# Minibinder substitutions against a Paenibacillaceae helix-turn-helix protein

The target is a helix-turn-helix conjugative transposon-like domain-containing protein from Paenibacillaceae.

Target sequence: MENKDDAEMITDRQLLELMQAVRQKDPEAMLQLIQLYKEDIVNISKFIHMPKEDAVSEIILEFLEYIQRSD

Starting binder: MSVRELARISAELFIEFAEKGGKKKARAVLFFMGFAIMINKGQPKSYFEKLEKEFKKFLKENGLEDDEELNKLFEEFVKAYEEAN

Predicted structure:
Amino acid sequence: MENKDDAEMITDRQLLELMQAVRQKDPEAMLQLIQLYKEDIVNISKFIHMPKEDAVSEIILEFLEYIQRSD
Amino acid sequence: MSVRELARISAELFIEFAEKGGKKKARAVLFFMGFAIMINKGQPKSYFEKLEKEFKKFLKENGLEDDEELNKLFEEFVKAYEEAN
Repeated sequence: MENKDDAEMITDRQLLELMQAVRQKDPEAMLQLIQLYKEDIVNISKFIHMPKEDAVSEIILEFLEYIQRSD
Repeated sequence: MSVRELARISAELFIEFAEKGGKKKARAVLFFMGFAIMINKGQPKSYFEKLEKEFKKFLKENGLEDDEELNKLFEEFVKAYEEAN
């Protein structure tokens, strides 16, 4: 079987499938996408001059607002 | 171009970046979300400059420093910050 043991290490194909579900507004897919990029979100939040949890929330909201097909 | 339009364009490119450049190129979109927040919230120039440095480091570490799409978007965000501040 595969030697993958890190849930954060998905294939490019799996990412594309996840994105299709996010565009259909699947809330579980949205959470999975955020979890996949959680370390990047936290790292970028450190550069924003506001409380950490507020900065993390702002990045998540900004990302989700535009990546969904709500337009 | 307004920061809202830049953010929208960047996020819409996330899928294309993932298809062509994989998970690593798609990560650039998160940096662009950070830039957009800093512009919208009027963040201090020193904080904006630190994120610029981190973005350039990200490009170099991932072999993306010559990527025309990423550099063009980055320059637009820098211009938007300068116009707002």

All structures and binding effects here are computed rather than measured, and may be mistaken.

1. The first mutant is A36->V, in binder helix 2, where alanine only grazes target E62. The predicted outcome for binding is no change. Valine rests against E62, but a nonpolar group probably gains little beside a carboxylate. The starting design remains the template.

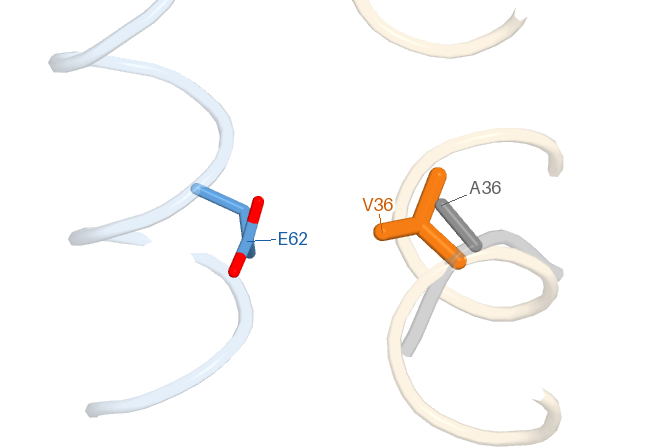
A36->V beside target E62, with the old side chain in gray, the new one in orange and target residues in blue. Here and below, any dashes link polar atoms that lie close in one sampled model; the text counts only contacts that most of the models share.

2. R27->K shortens a helix 2 residue that lies against target Y37 and forms a salt bridge with D40. The model suggests that binding stays about the same. Lysine loses Y37 but keeps the bridge, so either positive side chain seems to serve. The template keeps R27.

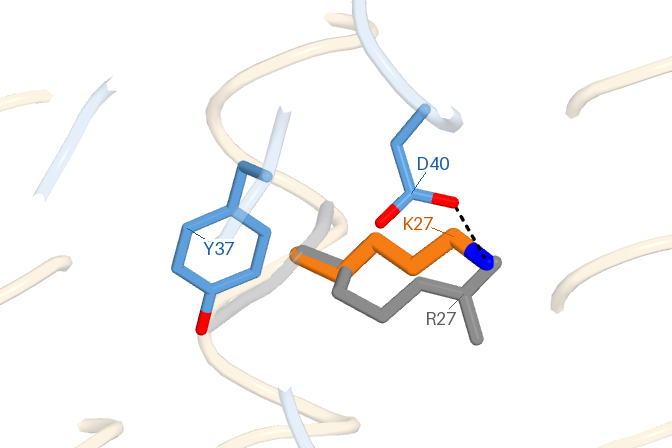
R27->K with target Y37 and D40.

3. L51->R replaces a helix 3 leucine touching target I44 and F47. The predicted effect is strongly unfavorable. The model cannot place the binder reliably, so there are no new contacts to read. A charge is probably costly against this hydrophobic patch, and L51 stays.

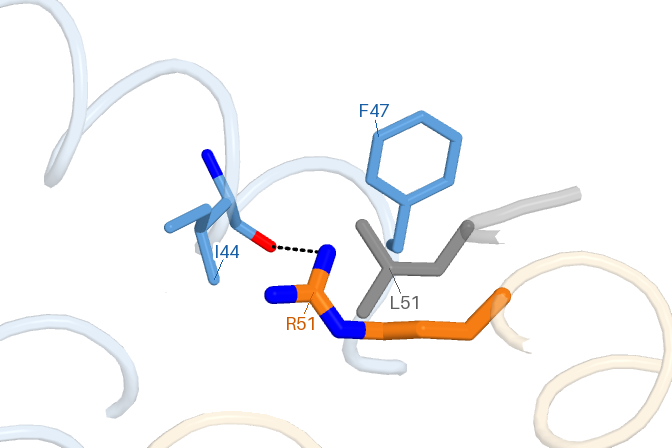
L51->R with target I44 and F47.

4. This mutant combines I37->F, Q43->H and L51->Y. In helix 2, I37 touches target I48, E58 and I59. Loop residue Q43 meets I48 and hydrogen-bonds to the H49 backbone, while L51 covers I44 and F47. Predicted affinity comes out level. F37 trades I59 for target M50, and H43 and Y51 keep their predecessors' partners. Aromatic rings seem tolerated as a set, but none is carried forward.

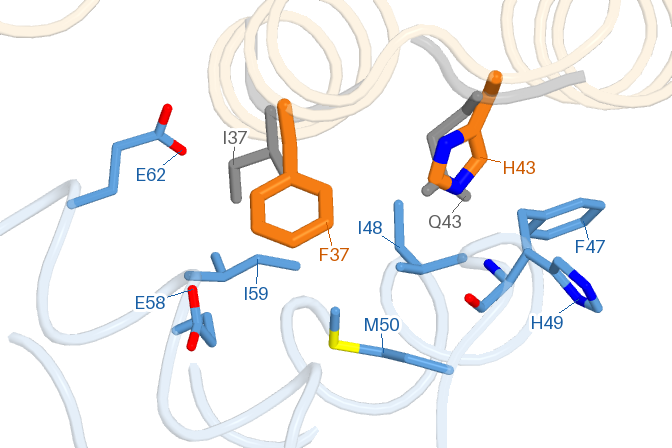
I37->F and Q43->H near target I48, H49, M50, E58 and I59.

5. R8->Q changes a helix 1 residue lying against target Y66. The predicted outcome is an improvement. Glutamine keeps that contact, and binder A11 now reaches target I67. A shorter, uncharged polar side chain may let the helix settle better, though the contacts offer little explanation. This mutant becomes the template.

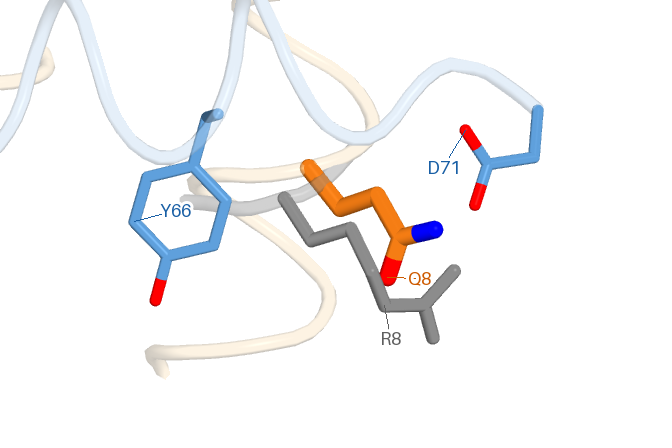
R8->Q with target Y66 and D71.

6. E12->D, G34->V and D67->N are made together. Neither E12 in helix 1 nor D67 in a loop has a steady target partner, and G34 in helix 2 only brushes target I44. The modeled complex suggests tighter binding than the template's. Binder D12 hydrogen-bonds to target S70, V34 nestles against I44, I48 and I59, and N67 stays off the interface. Binder Q8 also gains a hydrogen bond to the target's Y66 backbone. Filling a hydrophobic gap and adding polar links are both plausible reasons, but their shares cannot be separated. All three substitutions enter the template.

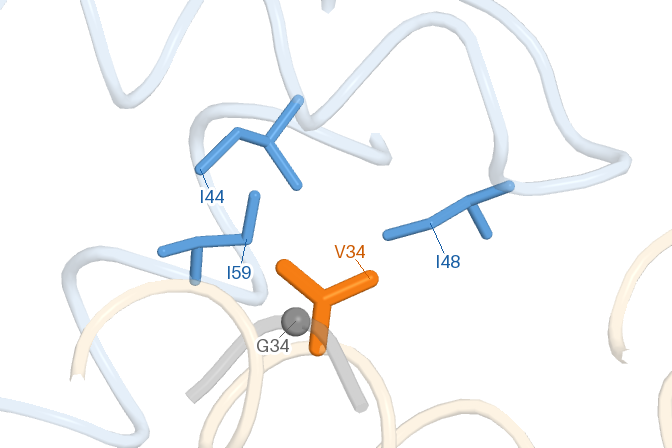
G34->V among target I44, I48 and I59.

7. P44->V replaces a loop proline resting on target H49. No effect on binding is predicted. Valine has no lasting contact with the target, which suggests the proline's contact contributes little. The template is unchanged.

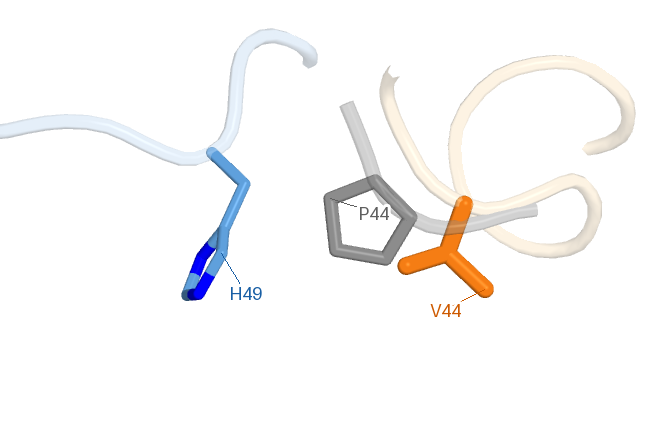
P44->V near target H49.

8. A18->P alters a helix 1 alanine touching target M19. Predicted affinity goes down. Proline meets target L16 instead, and binder F14 leaves target L33 and Y37 while picking up L15. Proline lacks the backbone NH used in helical hydrogen bonds, so it may distort the helix and shift the packing. A18 is retained.

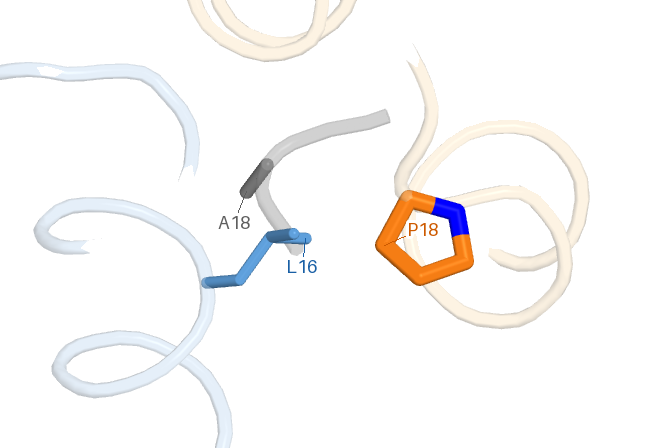
A18->P near target L16, with the old binder laid onto the new pose.

9. M33->L changes a helix 2 residue spanning target E62 and F63. The predicted outcome is essentially no change. Leucine lets go of E62 but holds F63, and that hydrophobic contact may be enough. The template keeps methionine.

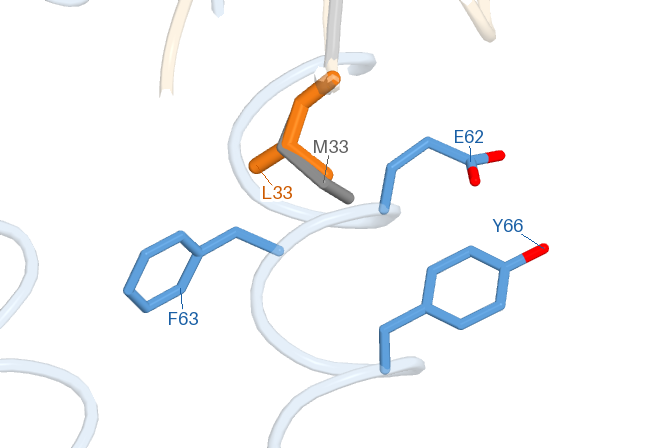
M33->L with target E62, F63 and Y66.

10. This mutant carries F14->Y and E19->Q in helix 1, plus M33->A. F14 sits against target L33, Y37 and F63. E19 touches target M19 and forms a salt bridge with R23, and M33 contacts E62 and F63. The model suggests much looser binding. Y14 keeps F63 but shifts toward M19 and I67, Q19 touches only L16, and A33 retains only E62. Binder Q8 also loses its hold on target Y66. A hydroxyl in a hydrophobic site, the broken salt bridge and the reduced cover of F63 could each contribute. None can be singled out, and all three substitutions are dropped.

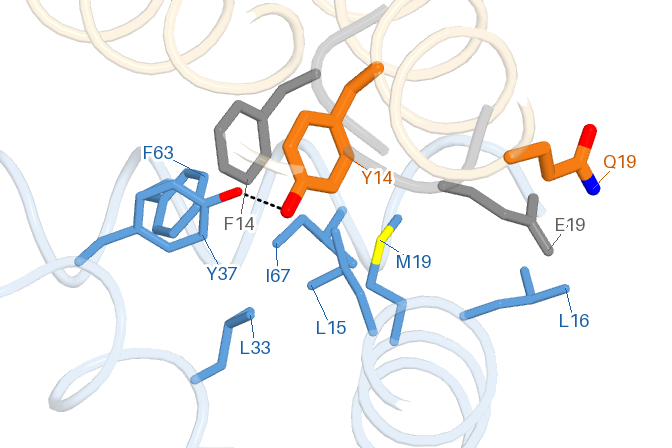
F14->Y and E19->Q near target L16, M19, L33, Y37, F63 and I67.

11. I15->E replaces a helix 1 isoleucine lying between target M19 and I67. The predicted effect is very unfavorable. Glutamate keeps M19 and forms a salt bridge with target R23, but loses I67. The ion pair apparently cannot pay for placing a charge among hydrophobic side chains. I15 stays.

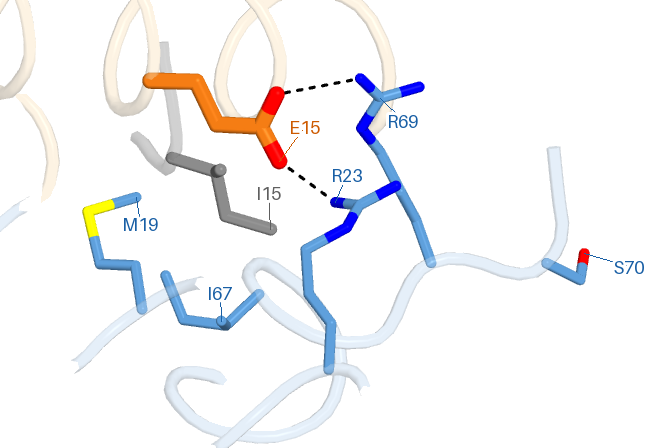
I15->E with target M19, R23 and I67.

12. M33->W enlarges the side chain that touches target E62 and F63. Predicted affinity is flat. Tryptophan keeps both partners and extends to target Y66 and I67. There seems to be room here, but more contact does not bring a better result. M33 remains in the template.

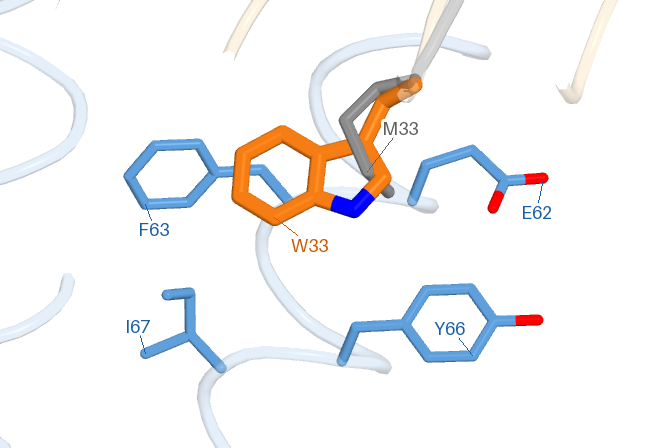
M33->W with target E62, F63, Y66 and I67.

13. N40->K changes a helix 2 asparagine that scarcely reaches target E62. The outcome is a predicted improvement in binding. Lysine forms a salt bridge with E62, probably because it supplies both length and the complementary charge. Elsewhere, binder K23 leaves target Y37, pairs with target D12 and hydrogen-bonds to the I10 backbone, which may also help. This mutant is the new template.

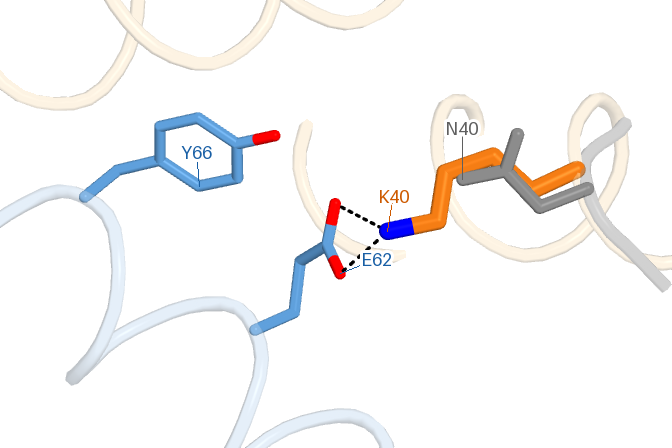
N40->K with target E62 and Y66.

14. F31->I replaces a helix 2 phenylalanine resting on target I44. The modeled complex suggests looser binding. Isoleucine hardly reaches I44, binder M38 loses target I48, and binder K23 loses its bridge to target D12. Hydrophobicity alone seems insufficient, and the ring's reach and shape probably matter. F31 is kept.

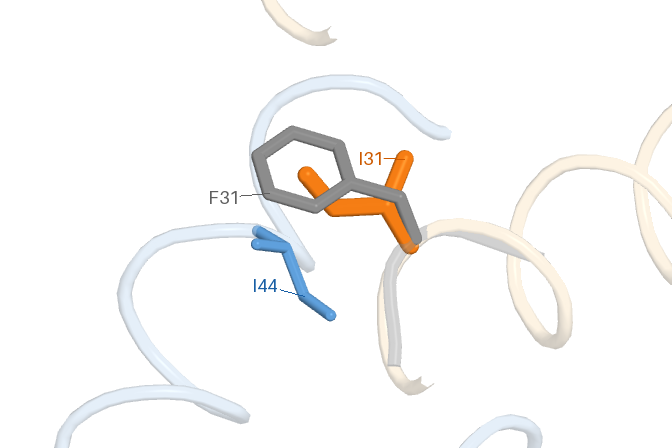
F31->I beside target I44.

15. Q8->F changes the helix 1 residue that touches target Y66 and R69 and hydrogen-bonds to the Y66 backbone. The prediction is strongly unfavorable for binding. Phenylalanine touches both residues, but the hydrogen bond is gone because its ring has no polar group. Since glutamine also outperforms arginine, this position appears to prefer a neutral polar side chain. Q8 stays.

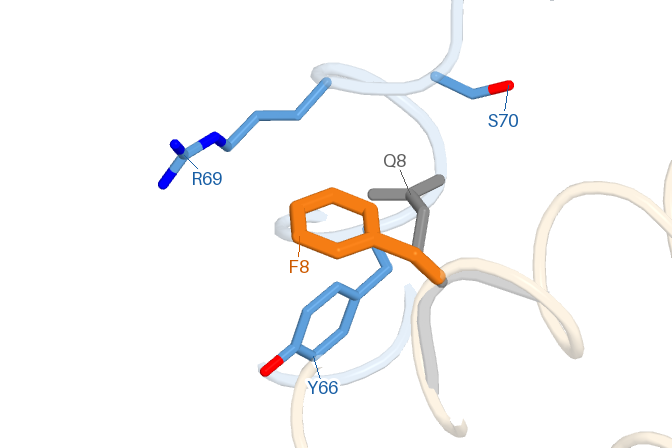
Q8->F with target Y66, R69 and S70.

16. I15->T, F31->W and Q43->E are combined. I15 contacts target M19, R23 and I67, F31 rests on I44, and Q43 hydrogen-bonds to the H49 backbone. Predicted affinity is down. T15 keeps only M19, W31 adds target F47 to I44, and E43 loses the hydrogen bond and barely meets H49. Binder D12 also loses its bond to target S70. These losses may outweigh the larger ring's added contact, but no single substitution can be blamed. The template is unchanged.

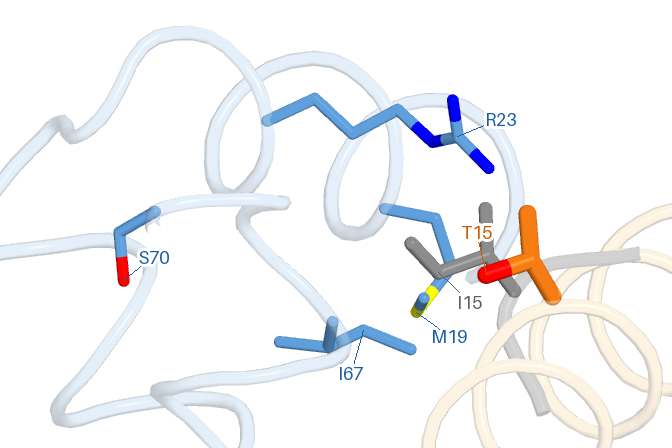
I15->T with target M19, R23, I67 and S70.

The best design overall is mutant 13, which carries R8->Q, E12->D, G34->V, N40->K and D67->N. It is predicted to bind far better than the starting design, with a confidently modeled interface.

Final binder: MSVRELAQISADLFIEFAEKGGKKKARAVLFFMVFAIMIKKGQPKSYFEKLEKEFKKFLKENGLEDNEELNKLFEEFVKAYEEAN

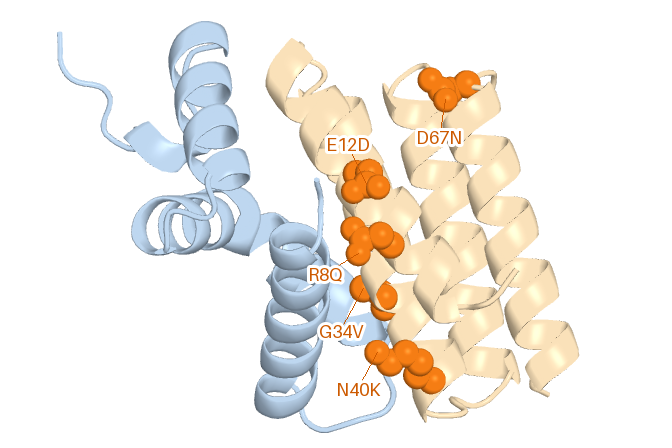
The final complex, with the target in pale blue, the binder in pale orange and the side chains that differ from the start as orange spheres.

Against this target, the predictions favor a hydrophobic center with polar partners around it. On binder helix 1, F14 and I15 cover the patch formed by target M19, L33, Y37, F63 and I67, with L30 and M33 from helix 2 also meeting F63. Binder F31, V34, I37, M38 and L51 cover a second patch at target I44, F47, I48 and I59. Position 15 favors a hydrophobic side chain, and position 31 prefers phenylalanine to isoleucine. Valine at 34 is supported only as part of a combined mutant. Position 33 accepts leucine or tryptophan without gain.

Around the edge, the predictions favor glutamine at binder position 8 for target Y66, lysine at 40 for target E62, and either arginine or lysine at 27 for target D40. The final model also pairs binder D12 with target S70, E19 with target R23, K23 with target D12, K41 with target E58 and Q43 with the target's H49 backbone, though none of these is tested alone. The substitutions to avoid are glutamate at 15, arginine at 51, proline at 18 and phenylalanine at 8. Added contact by itself, as with valine at 36 or tryptophan at 33, brings no predicted benefit.